# Substitutions in a nanobody designed against acylphosphatase

Target, an acylphosphatase from Betaproteobacteria: MSEAVRVLITGRVQGVGFRDAALRQACRLGVVGWVRNLVSGQVEAHIQGDNPLVMQMVDWCRQGPPGARVDELVTRPVEIESLSGFSRLPTA

Starting nanobody (VHH): EVQLVESGGGLVQAGGSLRLFCAASGFTVSSYHMAWLRQAPGKRREWVALILSDGPTLYADSVKDRFTISRDNAKNTVSLQMNSLKPEDTAIYFCARYEGANIGLWGQGTQVTVSS

A model of the two together, with the target as the first chain:
């Protein structure tokens, strides 16, 4: 059963390779969605797939890549989008 | 032609152990994420254990440190070693194959009954 969560990540999370690392992890797990920087300095992601895969992706995001410092991660359930892969989106 | 067949279920006393097997045909198990799920009477089917195609394993909190998922690529099987069984583990256990982000193939299930 597919579910989707929106993730908002606060900390030193831009300029540390977060989005590229998230792309690699999402491809490894097979989840679909997207990740982007926000002008606020946060990183936002949409993560979609079966529950254990989504949970694993969110757990990875709490750590992030080496060099990141994640101070806060907030999730909220969202509706499923029509997606076929995991991509980086432009800064919003 | 593509199918999963579970075996190894049965009746066991609390505290005991049981090993389930899942035989796959029509595809190679190491090419997919593979999982065990279970459904107890009157409850929703719940995820139990997952082995990623590249090897790492994940477990539901309720079975962590008691259950071990593994696969045998030579026999094209996935197995679930269940130790320290509790009556709460009583369920039909299903083997499943992921299709991308979601399960796309199920076995018929094998009954595990843990008596107190």
């Amino acid at each position: 059963m597919s579910e989707a969560v929106r993730v908002l990540i606060t900390g030193r999370v831009q300029g540390v390779g977060f989005r590229d690392a998230a792309l690699r992890q999402a491809c490894r797990l097979g989840v679909v969605g997207w990740v982007r920087n926000l002008v606020s300095g946060q990183v936002e992601a949409h993560i979609q797939g079966d529950n254990p895969l989504v949970m694993q992706m969110v757990d990875w995001c709490r750590q992030g890549p080496p060099g990141a410092r994640v101070d806060e991660l907030v999730t909220r359930p969202v509706e499923i989008e029509s997606l076929s892969g995991f991509s980086r989106l432009p800064t919003a | 032609e593509v199918q999963l067949v579970e075996s190894g279920g049965g009746l066991v006393q609390a505290g005991g152990s049981l090993r389930l097997f899942c035989a796959a045909s029509g595809f190679t198990v190491s090419s997919y994420h593979m999982a065990w799920l279970r459904q107890a009477p009157g409850k929703r089917r719940e995820w139990v254990a997952l082995i990623l195609s590249d090897g790492p394993t994940l477990y539901a909190d309720s079975v962590k440190d008691r259950f071990t998922i593994s696969r045998d690529n030579a026999k094209n099987t996935v197995s679930l070693q269940m130790n320290s069984l509790k009556p709460e583990d009583t369920a039909i256990y299903f083997c499943a194959r992921y299709e991308g982000a979601n399960i796309g193939l199920w076995g018929q299930g094998t009954q595990v009954t843990v008596s107190s």

The target site combines helical residues (Q25, R28, L29, N51, P52, L53, M55, Q56), strand residues (V32, Q48, G49, D50) and loop residues G30 and V31. Numbering is sequential along each chain, without an antibody scheme. All structures and changes in binding are computed, not measured. Each variant is compared with the working design, the best so far, which is initially the starting nanobody.

## L52I/A101V

Binder L52, in CDR2, packs against target L29, while A101, in CDR3, shares a backbone hydrogen bond with target D50. Predicted binding is sharply reduced, and no reliable pose emerges. Both new residues branch near the backbone, which may crowd one site or both.

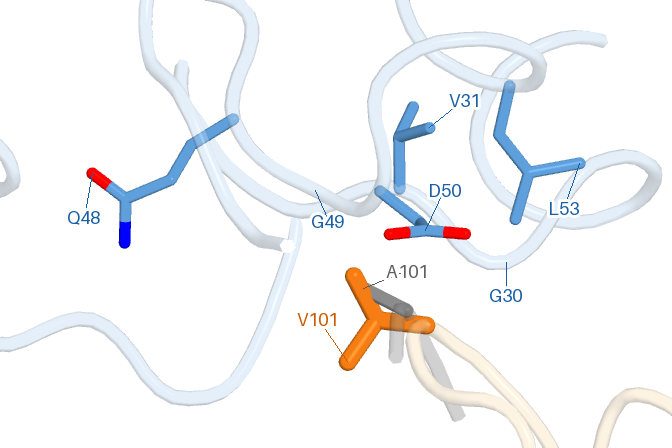
A101V near target G30, G49 and D50, with the old side chain gray, the new one orange and target residues blue. Dashes in these pictures mark polar contacts in a single prediction; the text follows the consensus of the predictions, so the two can differ.

## L50K/N102E

Binder L50 (CDR2) grazes target P52 and L53, and N102 (CDR3) hydrogen-bonds to target S2. The modelled interaction gets much weaker, with no dependable placement. Lysine beside nonpolar residues could be costly, as could glutamate near the target's acidic D50.

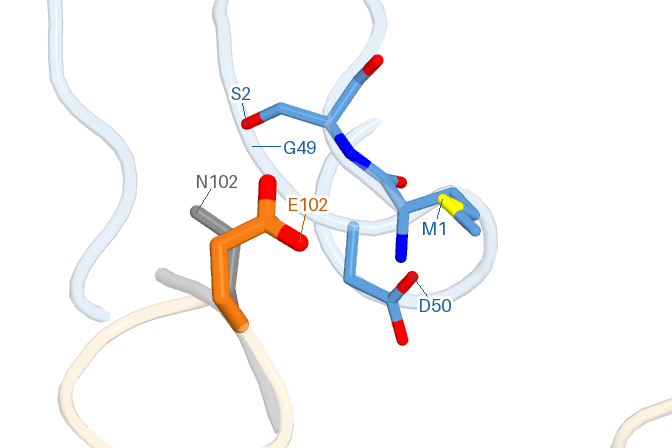
N102E overlaid on the earlier pose, near target S2 and D50.

## D54T/Y98K

Binder D54 (CDR2) forms a salt bridge with target R28. Y98 (CDR3) hydrogen-bonds to target D50 and packs against it and L53. The variant scores far below the working design in predicted binding, and its pose is uncertain. Losing the charge pair, the aromatic ring or both may explain this.

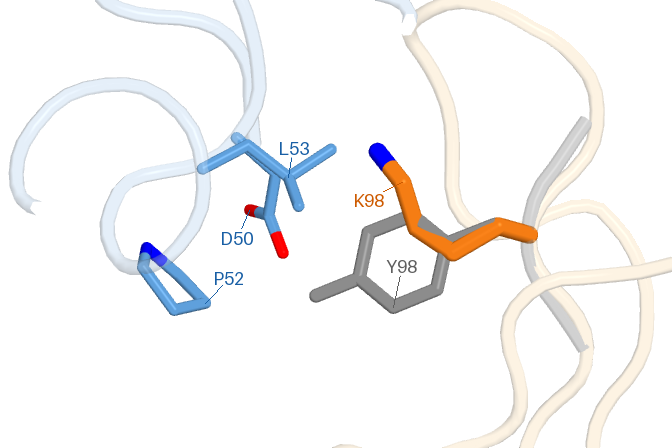
Y98K overlaid on the earlier pose, near target D50, P52 and L53.

## L52D/G100S

Binder L52 rests on target L29, and G100 (CDR3) brushes target G30 and L53. Predicted binding falls steeply, leaving no credible pose. Aspartate is probably a poor partner for leucine, though serine may also disturb the loop.

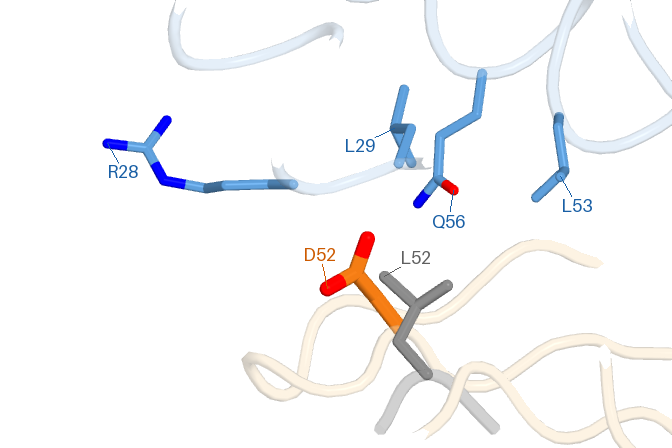
L52D near target R28, L29 and L53.

## L50Y/L58Y

Binder L50 lightly touches target P52 and L53, while L58 (CDR2) packs on target Q56. The modelled interaction gets weaker. Y50 packs on both neighbors and hydrogen-bonds to the P52 backbone, and Y58 still meets Q56, but binder N102 loses its bond to the target S2 backbone. The larger rings may shift the nanobody.

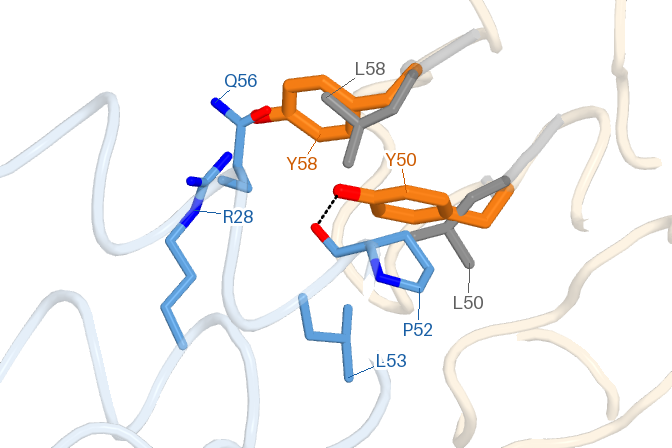
L50Y/L58Y near target P52, L53 and Q56.

## D54W/Y98I

Binder D54 pairs with target R28, and Y98 engages target D50 and L53. Predicted binding is greatly reduced, with no trustworthy pose. The salt bridge becomes impossible and isoleucine lacks tyrosine's hydroxyl, so either substitution could be responsible.

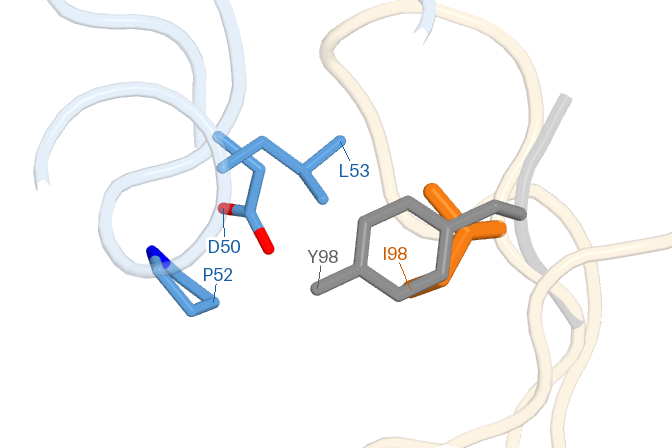
Y98I overlaid on the earlier pose, near target D50, P52 and L53.

## L58V/A101Q

Binder L58 lies against target Q56, and A101 bonds to target D50 through the backbone. Predicted binding is improved, and this becomes the working design.

V58 keeps the Q56 contact. Q101 retains the D50 bond, adds a backbone bond to target G30 and packs on V32 and G49. These gains may outweigh the loss of binder H33's packing on target L53 and N102's bond to the S2 backbone, although valine could also contribute.

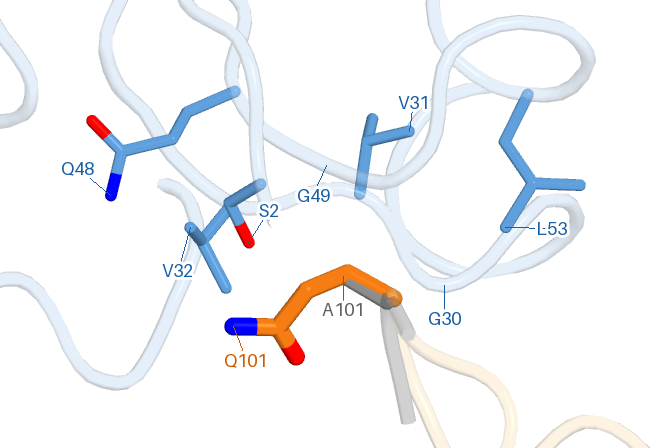
A101Q near target G30, V32 and G49.

## Q101P/N102S

Binder Q101 bonds to the backbone at target G30 and D50 and packs on V32 and G49. N102 hydrogen-bonds to target S2. The modelled interaction gets stronger, so both substitutions carry forward.

P101 keeps only the D50 bond, and S102 merely skims S2 and D50. The contacts do not explain the gain. Proline may stiffen CDR3 in a suitable shape.

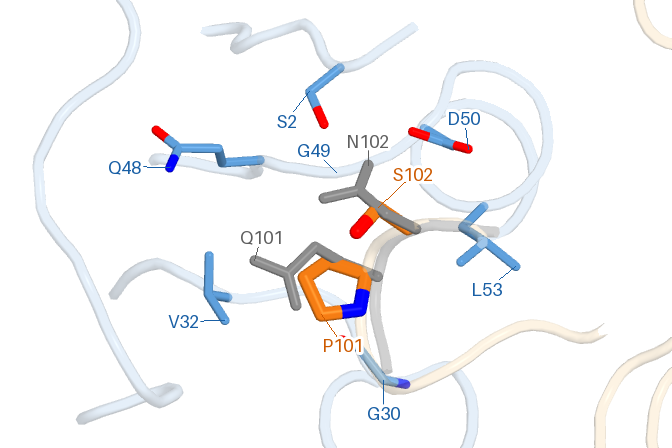
Q101P/N102S near target S2, G30 and D50.

## L50M/P56A

Binder L50 now packs on target P52, while P56 (CDR2) just reaches target R28. Predicted binding is reduced. M50 packs on both P52 and L53, and A56 remains marginal, so the contacts offer no clear cause. Both replacements add flexibility, which may carry a cost.

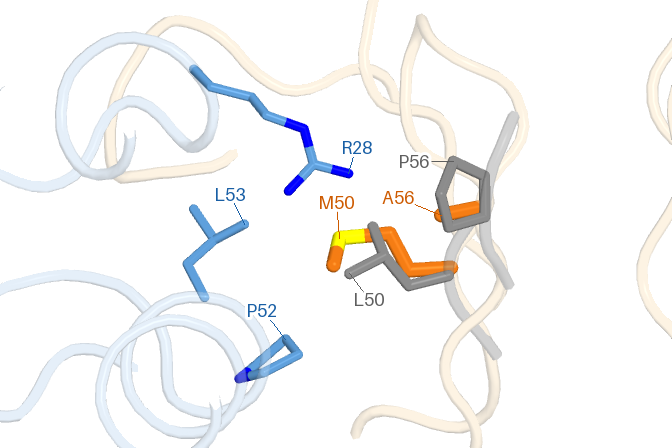
L50M/P56A near target R28, P52 and L53.

## L50F/D54R

Binder L50 sits against target P52, and D54 makes the salt bridge to target R28. The modelled interaction gets far weaker. F50 packs on P52 and L53, but R54 finds no stable partner. Repulsion between the arginines is plausible, and the ring's bulk may add strain.

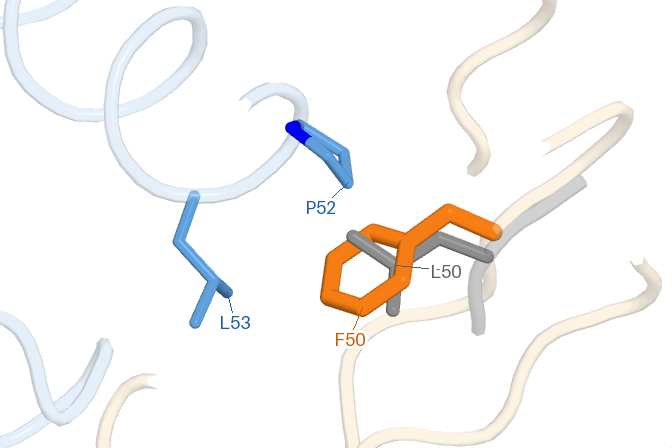
L50F near target P52 and L53.

## L50M/L52D

Binder L50 and L52 pack on target P52 and L29, respectively. In predicted binding the variant scores well below the working design, and it cannot be placed reliably. Both L52D variants lose the pose, consistent with L29 favoring a nonpolar neighbor.

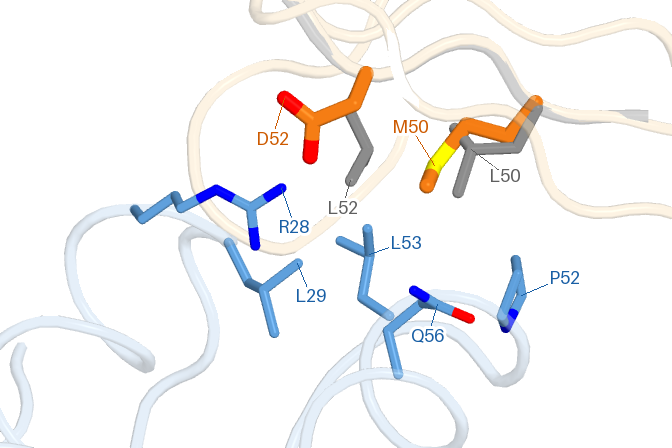
L50M/L52D overlaid on the earlier pose, near target L29, P52 and L53.

## L50I/D54L

Binder L50 contacts target P52, and D54 pairs with target R28. Predicted binding is reduced. I50 only grazes P52 and L53, and L54 hardly reaches R28, although binder H33 regains its packing on L53. Leucine seems to give up the salt bridge with little in return.

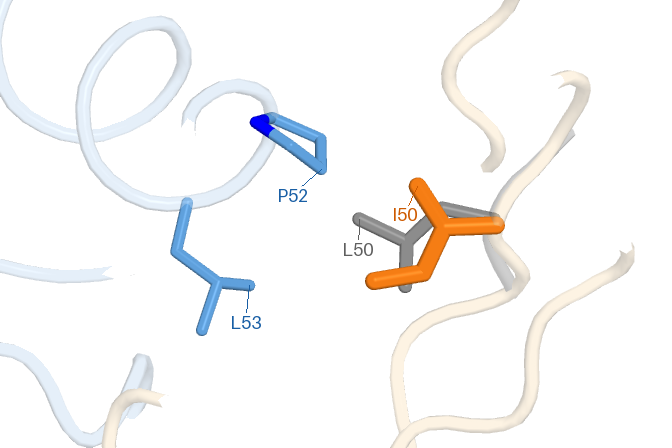
L50I near target P52 and L53.

## L50K/L52I

Binder L50 and L52 provide nonpolar contacts to target P52 and L29. The modelled interaction gets much weaker, and the pose is unresolved. Each substitution has already appeared in a variant with no clear pose, so a buried charge and altered branching both remain suspects.

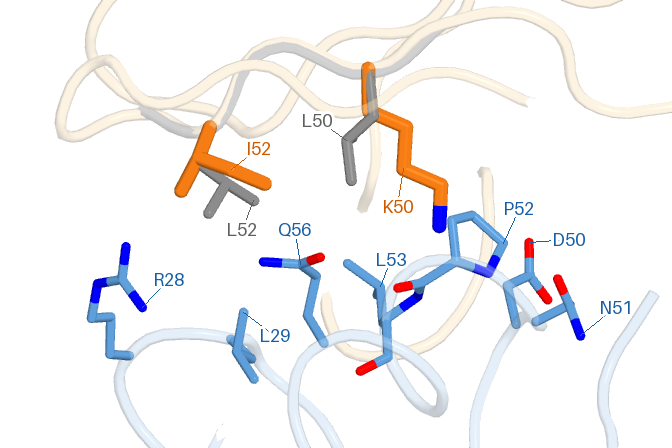
L50K/L52I overlaid on the earlier pose, near target L29, P52 and L53.

## G100K/S102Q

Binder G100 skims target L29, G30 and L53, while S102 brushes target S2 and D50. Predicted binding drops sharply. K100 packs on G30 and Q102 stays peripheral, which does not account for the drop. As G100S also accompanies a large loss, the loop may need glycine's small size or backbone freedom.

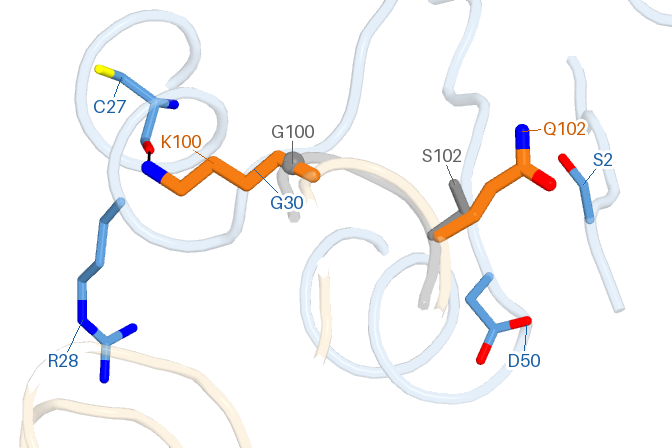
G100K/S102Q near target S2, G30 and D50.

## V58G/P101A

Binder V58 packs on target Q56, and P101 holds the backbone bond to target D50. Predicted binding is strongly reduced. A101 bonds to both G30 and D50, and binder L50 gains packing on target L53 and Q56, but G58 scarcely touches Q56. Lost valine packing and a looser backbone could outweigh the additions.

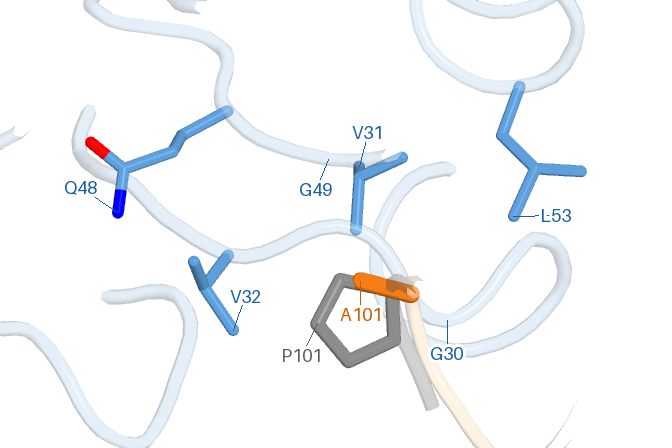
P101A near target G30, V32 and G49.

## D54W/P56R

Binder D54 forms the salt bridge with target R28, which P56 touches only lightly. The modelled interaction gets stronger, and the variant becomes the working design.

W54 packs on target R28 and L29, while R56 grazes target Q56. The broad indole ring may more than replace the salt bridge, though arginine's share is unknown. This also points to Y98I as the likelier problem in D54W/Y98I, although the backgrounds differ.

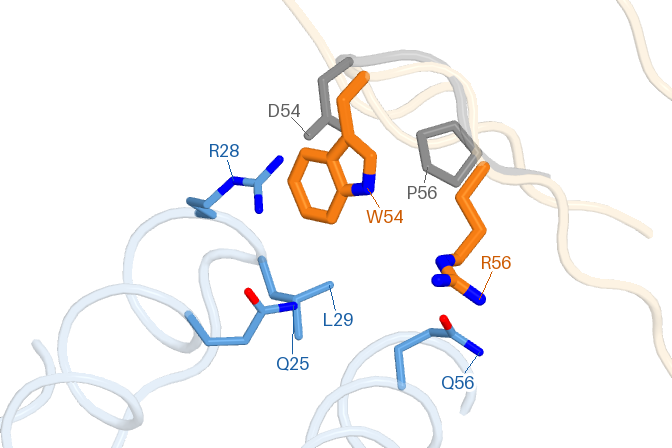
D54W/P56R near target R28, L29 and Q56.

## W54T/V58G

Binder W54 covers target R28 and L29, and V58 meets target Q56. The variant scores far below the working design in predicted binding. T54 has no lasting contact, and G58 barely reaches Q56. Binder L50 gains packing on target L53 and Q56, and L52 on Q56, but this apparently cannot offset the side-chain surface removed.

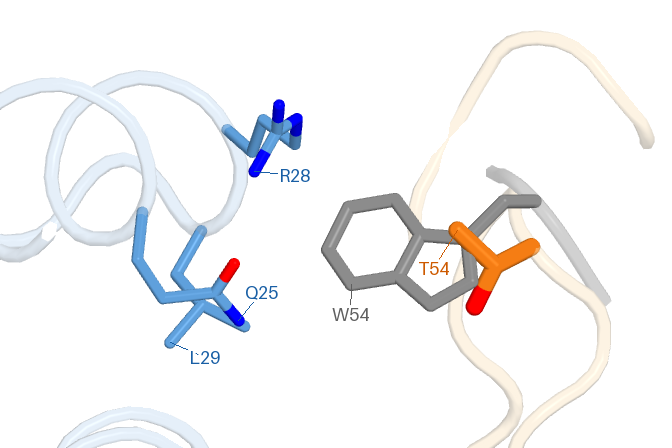
W54T near target Q25, R28 and L29.

## The resulting design

The best design overall carries D54W/P56R/L58V/A101P/N102S. It has a confidently modelled interface and scores far above the starting nanobody in predicted binding.

Final sequence: EVQLVESGGGLVQAGGSLRLFCAASGFTVSSYHMAWLRQAPGKRREWVALILSWGRTVYADSVKDRFTISRDNAKNTVSLQMNSLKPEDTAIYFCARYEGPSIGLWGQGTQVTVSS

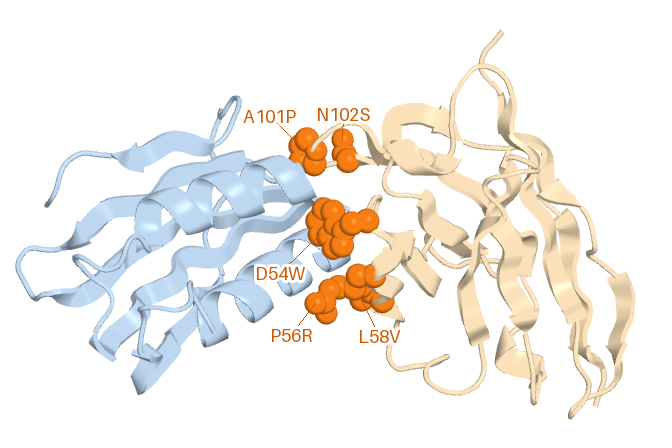
The final complex, with the target pale blue, the binder pale orange and side chains that differ from the start as orange spheres.

## What this target wants from a binder

The predictions favor nonpolar and aromatic packing supported by hydrogen bonds. Because substitutions come in pairs, each single-position preference is an inference.

Around target R28 and L29, the favored binder residues are a broad aromatic at 54, leucine at 52 and H33 (CDR1), which bonds to the backbone of both. Binder L50 and framework W47 pack on target P52, with W47 also contacting M55 and hydrogen-bonding to N51. Target Q56 suits a compact nonpolar residue such as valine at 58. In CDR3, the predictions favor tyrosine at 98 against target D50 and L53, glycine at 100, and proline at 101, which packs on target G30 and keeps the backbone bond to D50. Binder R56 and S102 accompany predicted gains but make little contact.

The predictions argue against replacing binder L50, L52, Y98 or G100, especially with charged residues, against threonine, leucine or arginine at 54, and against glycine at 58. Extra contacts alone do not reliably strengthen the modelled interaction.